Researcher: The surface in question is a helical face of the polymerase beta nucleotidyltransferase domain-containing protein from Candidatus Gribaldobacteria, covered by a 72-residue minibinder.

Target: MVMNLKINKGKIKEIAQKYNLEMVLLFGSQVNGRTKPDSDIDIAYSAQKLLSTDEKIGLNNELCDLFHKDIVDQVDIRNANPLLLHEISTNSQLLFGKEIDYIKFRTRAFRVFIDSESLFKLKESLIKKRQKFLSEMIYAK

Starting binder: PSDLTDDELRRIASRMNVEELEAYLFEQMAAMREERRAAGPEEAARIRRKEDRAIEIFEDELERAVEERRAQ

Computed backbone of the complex, before any changes:
Amino acid sequence: MVMNLKINKGKIKEIAQKYNLEMVLLFGSQVNGRTKPDSDIDIAYSAQKLLSTDEKIGLNNELCDLFHKDIVDQVDIRNANPLLLHEISTNSQLLFGKEIDYIKFRTRAFRVFIDSESLFKLKESLIKKRQKFLSEMIYAK
Amino acid sequence: PSDLTDDELRRIASRMNVEELEAYLFEQMAAMREERRAAGPEEAARIRRKEDRAIEIFEDELERAVEERRAQ
């Protein structure tokens, strides 16, 4: 079956209740609309308590069933590094949870991102190097 | 942007919708980050406490604004 992202809200709610999830986000390629037939599904979640290994496996199986996929990449928001948190906060869709919790998550993710000065400076330096390289190629004499 | 009292921030925030609140808060966090970067350790800590209070105030107002939108 060609994958077309259809989300059963009732099923998402059941899964979230079973695993005590507070928030479930779709992020990555599925949100920006640049999907291929075999594109991965990227799910971020927040839970009231850390899930055990067995609970994580169970959750993944249910998400795979929900999306009719062999593979769903899942991430606990508490385990995500600042760059991944920033991607999730700026490129995601709320599948389950309170709107206020999603906004608070985006606020805190932004603060973490701007407070990661060394990572900001490294990224800025790489962008400047790329821009200089391109400029030199165009105007090389 | 760190000069406003808590009451002044609440008054400003109370007139904003969800999108305006979020945008304003992001702008304030960025501005206070620049102030902290330029400041010595004691002043930077003070600015961070003001930032923490501003976030709390704006999150309270966001909760109100989200509830008002749902009630409509």

Modeller: That face mixes hydrophobic Ile100, Ile103, Phe110 and Ile114 with polar Thr107 and charged Glu99, Lys104, Arg106, Arg111 and Asp115. The binder's second and third helices lie against it. Here, residues numbered 99 or above are the target's, and lower ones the binder's. Every structure and effect on binding is a computed estimate, not a measurement.

Researcher: Is binding stronger or weaker with Phe58→Ala, in the third helix?

Modeller: Weaker, by prediction. Neither residue keeps contact with the target, so the interface offers no explanation. The ring may support the binder's own fold.

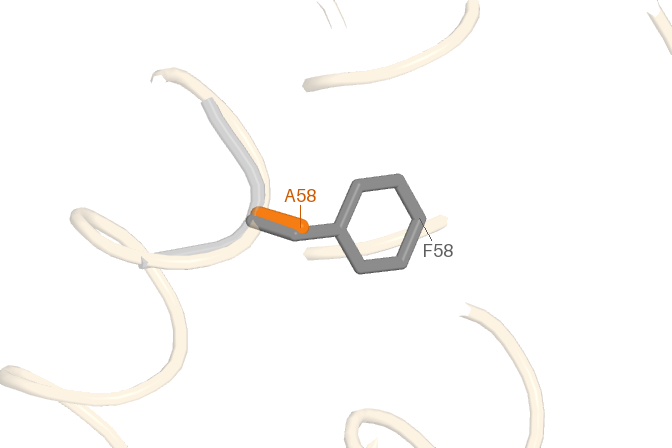
Phe58→Ala, with the parent overlaid on the new pose: old side chain gray, new orange, and target residues, blue elsewhere, too distant to draw. Each close-up shows one of several predicted models, with close polar atoms joined by dashes; the text goes by what most predictions agree on, which may be fewer bonds.

Researcher: Does Glu63→Asp, on the same helix, cost any binding?

Modeller: Yes, predicted binding drops. Glu63 rests against the target's Ile100, whereas the shorter aspartate forms a salt bridge with Lys104. Leu62 and Val66 pick up Ile100, but Val66 leaves Glu99 and Arg33 loses its bridge to Asp115, which may outweigh those gains.

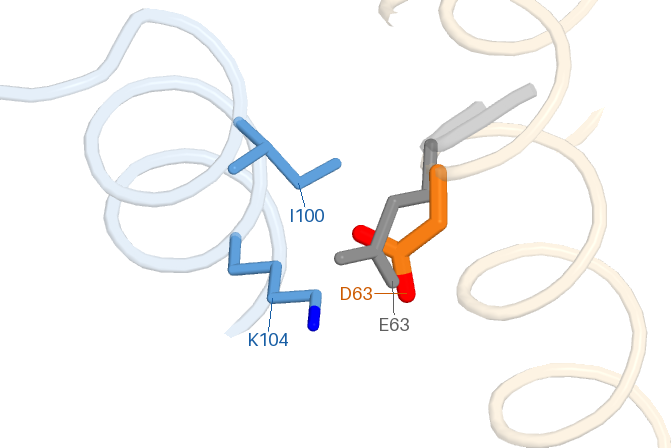
Glu63→Asp with target Ile100 and Lys104.

Researcher: Does Arg69→Glu, near that helix's end, hurt binding?

Modeller: Yes, it is predicted to. The salt bridge to the target's Glu99 disappears, as expected when an acid replaces that residue's positive partner.

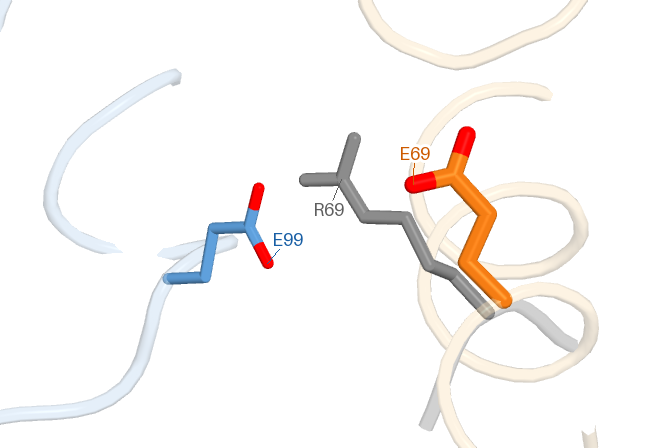
Arg69→Glu with target Glu99.

Researcher: How would nearby Val66→Glu change engagement with the target?

Modeller: It greatly weakens predicted engagement. Valine sits against Glu99, and the variant cannot be placed reliably. Repulsion between the acids is plausible, but only an inference.

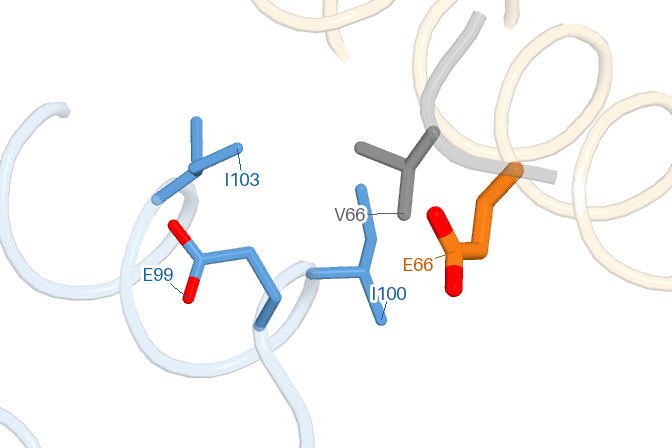
Val66→Glu with target Glu99, Ile100 and Ile103.

Researcher: After Arg69→Asn, does the binder attach better?

Modeller: No, it is predicted to attach less well. The Glu99 bridge goes again, Arg33 loses its Asp115 bridge, and Arg37 nears the target's similarly charged Lys121. Since neutral and acidic replacements both suffer, the positive charge probably matters.

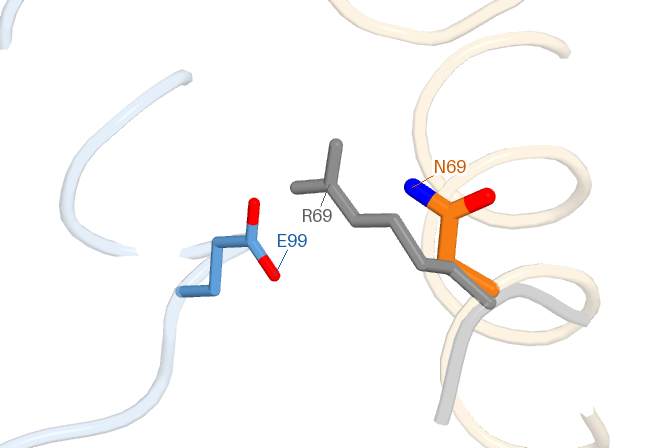
Arg69→Asn with target Glu99.

Researcher: Is Glu22→Trp with Arg37→Asn, both in the second helix, a gain, a loss or neutral?

Modeller: A large predicted loss, with no dependable bound arrangement. In the parent sequence, Glu22 touches Ile103 and pairs with Arg106, while Arg37 only grazes Glu117. Trading a charge pair for a bulky ring is suspect, but neither replacement is isolated.

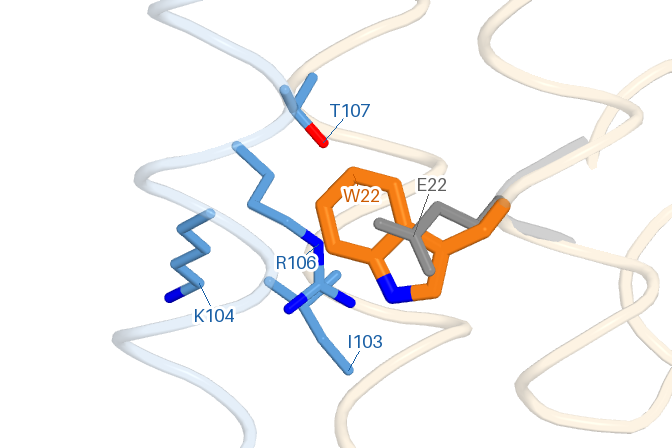
Glu22→Trp, overlaid on the parent's pose, with target Ile103, Lys104, Arg106 and Thr107.

Researcher: Stronger or weaker with Ile55→Met and Glu63→Ala, in the third helix?

Modeller: Weaker, as modelled. Methionine keeps isoleucine's contact with Arg111 and adds Thr107, and alanine still meets Ile100, but the Arg33 bridge to Asp115 is lost. Either replacement could be responsible.

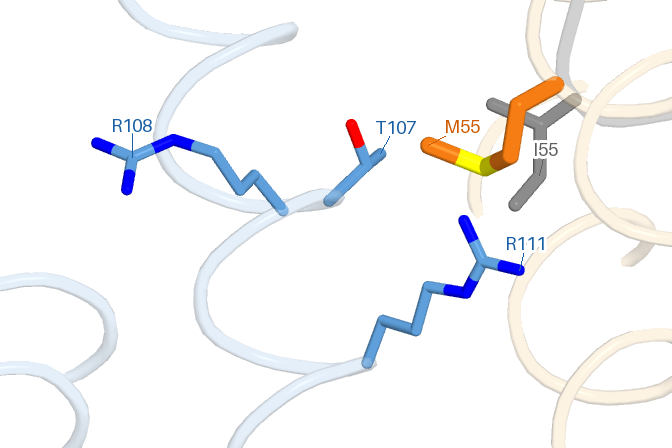
Ile55→Met with target Thr107, Arg108 and Arg111.

Researcher: Does Arg33→Leu, in the second helix, cost anything?

Modeller: Yes, computed binding falls. Arginine lies against the target's Ile114, hydrogen-bonds to its backbone and pairs with Asp115. Leucine merely brushes Ile114 and Ser118, apparently giving up the polar contacts without fitting snugly in return.

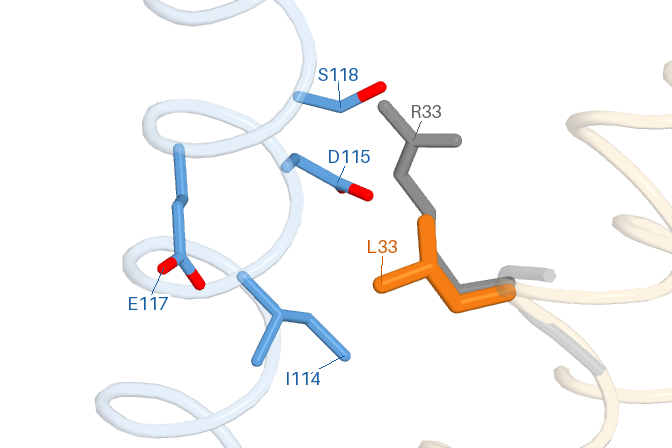
Arg33→Leu with target Ile114, Asp115, Glu117 and Ser118.

Researcher: Do Arg69→Glu and Arg70→Glu together hurt binding?

Modeller: Yes, severely in the prediction, which finds no trustworthy placement. Arg70 has no lasting target contact, yet the pair fares worse than Arg69→Glu alone. Extra negative charge at the end facing Glu99 may be why.

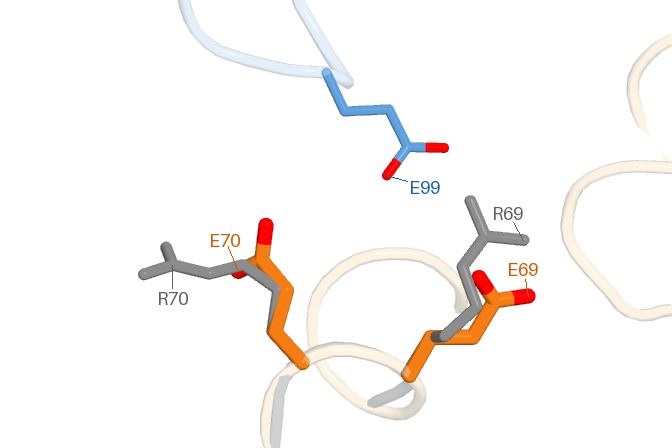
Arg69→Glu and Arg70→Glu with target Glu99.

Researcher: How would Val66→Ala change engagement?

Modeller: It sharply weakens modelled engagement and leaves the binder's position uncertain. Alanine adds no charge, so repulsion alone cannot explain this site's sensitivity. Valine's bulk against Glu99 seems important.

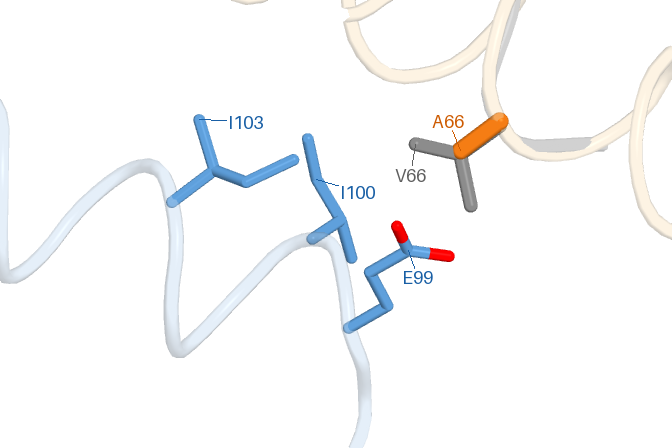
Val66→Ala, overlaid on the parent's pose, with target Glu99, Ile100 and Ile103.

Researcher: With Val18→Ile and Arg33→Ala, in the second helix, does the binder attach better?

Modeller: Yes, it is predicted to, and this variant becomes the parent sequence. Position 18 skims Glu99 and Ile103 before and after. Ala33 gives up arginine's hydrogen bond and salt bridge but, unlike leucine, stays seated on Ile114. These contacts do not explain the gain, and neither replacement can take sole credit.

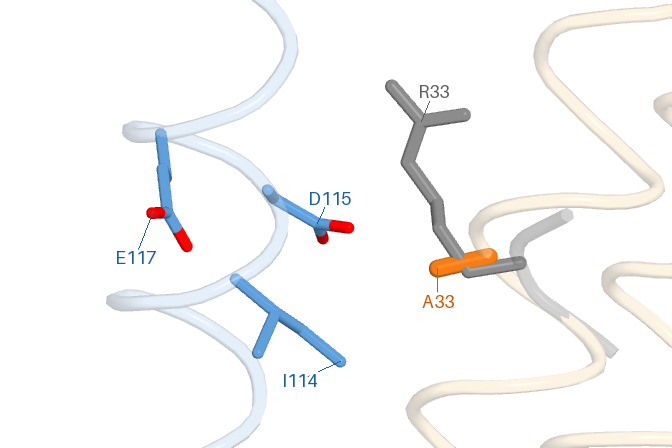
Arg33→Ala with target Ile114, Asp115 and Glu117.

Researcher: Gain, loss or neutral for Val66→Arg?

Modeller: A large computed loss. Arginine lies on Ile100 instead of Glu99, and Leu62 also reaches Ile100. Farther away, Ala33 leaves Ile114 and Glu51 loses its bridge to Arg111, suggesting that the long side chain shifts the whole binder.

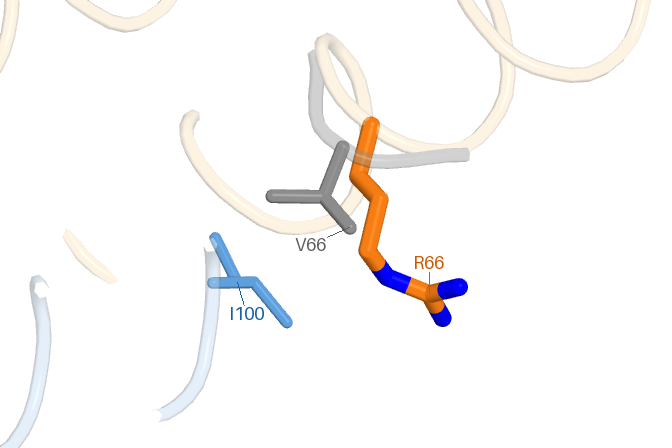
Val66→Arg with target Ile100, the parent overlaid on the new pose.

Researcher: Is the Met29→Gln variant, changed in the second helix, stronger or weaker?

Modeller: Much weaker, by prediction. Methionine nestles against Thr107, Phe110 and Arg111. Glutamine keeps Phe110 and hydrogen-bonds to the Thr107 backbone, while Leu25 gains contact with Thr107. The new bond probably cannot repay the cost of taking a polar amide out of water.

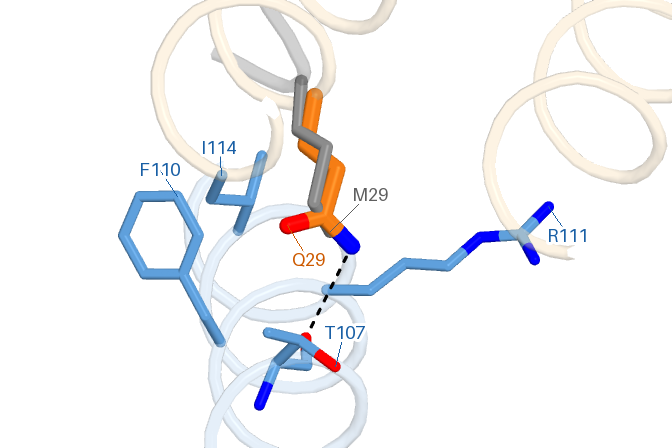
Met29→Gln with target Thr107, Phe110, Arg111 and Ile114.

Researcher: Does Leu62→Ile with Glu63→Asp, in the third helix, cost anything?

Modeller: No, predicted binding roughly holds, and the parent sequence stays. Ile62 keeps Ile103 and adds Ile100, Asp63 remains on Ile100, and Ile55 gains Thr107. The added packing may offset the penalty aspartate carries alone in the starting design.

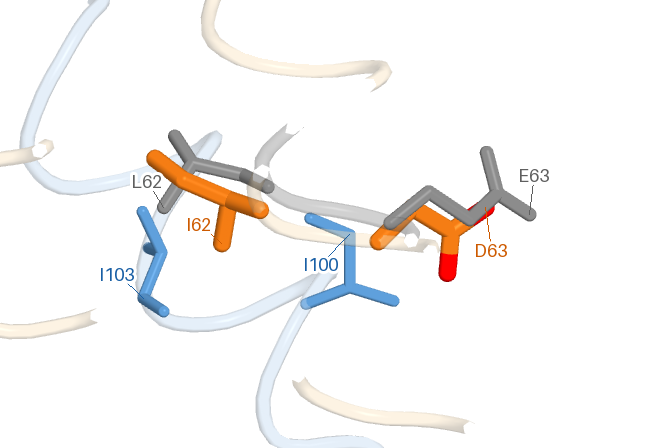
Leu62→Ile and Glu63→Asp with target Ile100 and Ile103.

Researcher: Does Met29→Leu hurt binding?

Modeller: No, it is predicted to help, and it joins the parent sequence. Of methionine's partners, leucine stays close only to Phe110, while Ile55 gains Thr107. Unlike glutamine, it keeps the site hydrophobic, and being less flexible than methionine may help it settle.

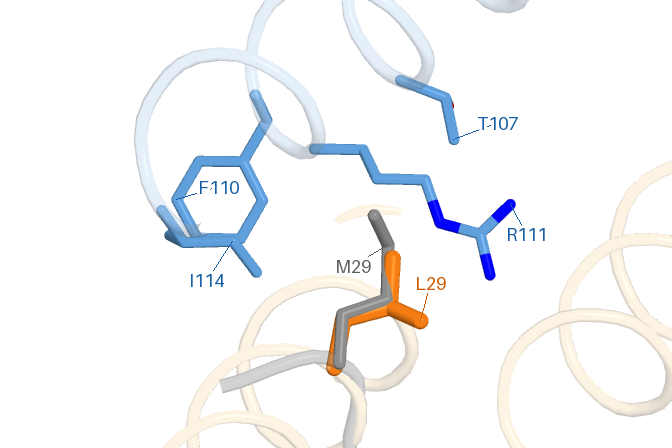
Met29→Leu with target Thr107, Phe110, Arg111 and Ile114.

Researcher: How would Phe26→His, one helical turn away, change engagement?

Modeller: It strengthens predicted engagement and is carried forward. Phenylalanine contacts Arg106, Thr107 and Phe110. Histidine keeps a ring against Thr107 and Phe110 and adds a hydrogen bond to Thr107, although Leu29 eases off Phe110. A ring with a polar edge plausibly suits threonine better.

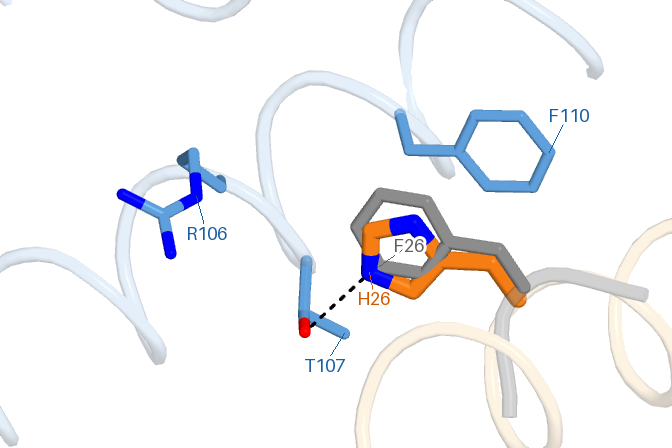
Phe26→His with target Arg106, Thr107 and Phe110.

Researcher: After Leu29→Met and, in the third helix, Glu59→Leu, does the binder attach better?

Modeller: No, about as before in the prediction, so neither is kept. Methionine presses on Thr107, Phe110 and Arg111, where leucine's contacts are light, and position 59 stays on Lys104. However, His26 loses its bond and packing with Thr107, and Glu63 stops resting against Lys104. These changes may cancel.

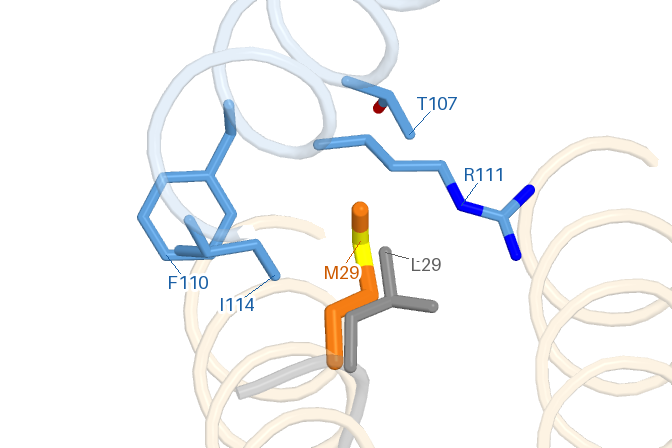
Leu29→Met with target Thr107, Phe110, Arg111 and Ile114.

Researcher: Is Glu51→Trp, in the third helix, a gain, a loss or neutral?

Modeller: A large predicted loss. Glutamate pairs with the target's Arg111, while tryptophan finds no stable partner. Asp52 and Ile55 also lose their hold on Arg111, and Arg48 its bridge to Asp115. New contacts from Leu25, Leu29 and Arg37 apparently cannot replace that charged network.

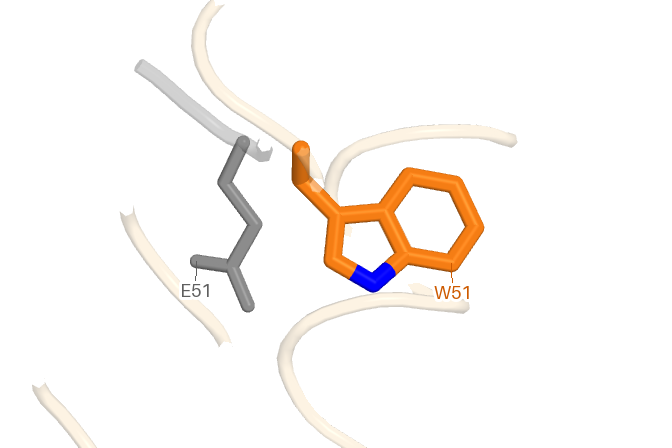
Glu51→Trp, the parent overlaid on the new pose, with no target residue near enough to draw.

Researcher: Stronger or weaker with Glu22→Met?

Modeller: Weaker, as computed. The salt bridge with Arg106 gives way to packing against Ile103, while His26 loses packing with Thr107 and Glu63 with Lys104. Hydrophobic contact seems a poor substitute for the charge pair, consistent with the variant containing Trp22.

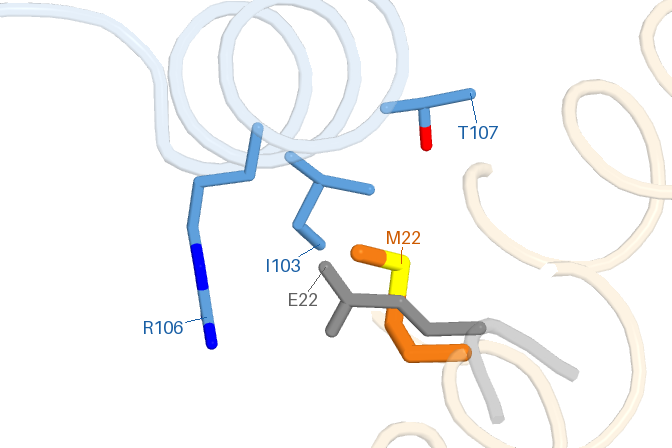
Glu22→Met with target Ile103, Arg106 and Thr107.

Researcher: Which design comes out best overall?

Modeller: The one carrying Val18→Ile, Phe26→His, Met29→Leu and Arg33→Ala. It is predicted to bind far better than the start, with a confidently modelled interface.

Final binder: PSDLTDDELRRIASRMNIEELEAYLHEQLAAMAEERRAAGPEEAARIRRKEDRAIEIFEDELERAVEERRAQ

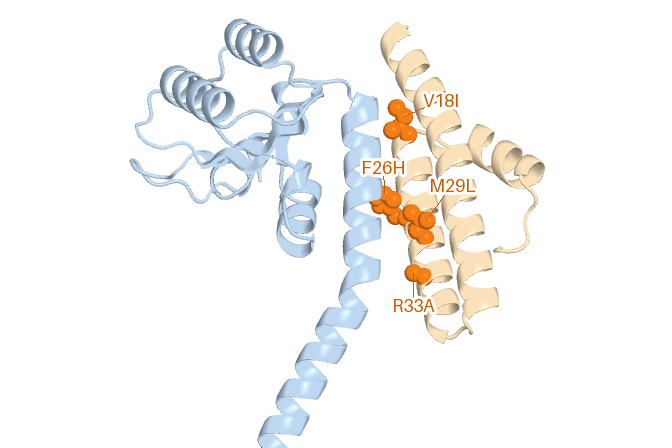
The final complex, with the target pale blue, the binder pale orange and side chains that differ from the start as orange spheres.

Researcher: What does this target want from a binder?

Modeller: The predictions favor close packing flanked by complementary charges. On the second helix, they favor a hydrogen-bonding ring, His26, against the target's Thr107 and Phe110, and a hydrophobic residue such as leucine at 29. Small Ala33 suits Ile114, though its benefit appears only alongside Ile18. On the third helix, Ile55 covers Thr107 and Arg111, a branched hydrophobic residue at 62 covers Ile103, and Val66 meets Glu99.

For charges, they favor acids at 22 for Arg106 and at 51 for Arg111, with arginine kept at 69, although its starting bridge to Glu99 is not among the final contacts. The final model also pairs Asp52 with Arg111, Glu63 with Lys104, and Arg36 and Arg48 with Asp115.

They disfavor shrinking or charging Val66, acids at 69 and 70, glutamine at 29, leucine at 33, hydrophobic replacements for Glu22 or Glu51, and removing the Phe58 ring, even though it makes no lasting contact with the target.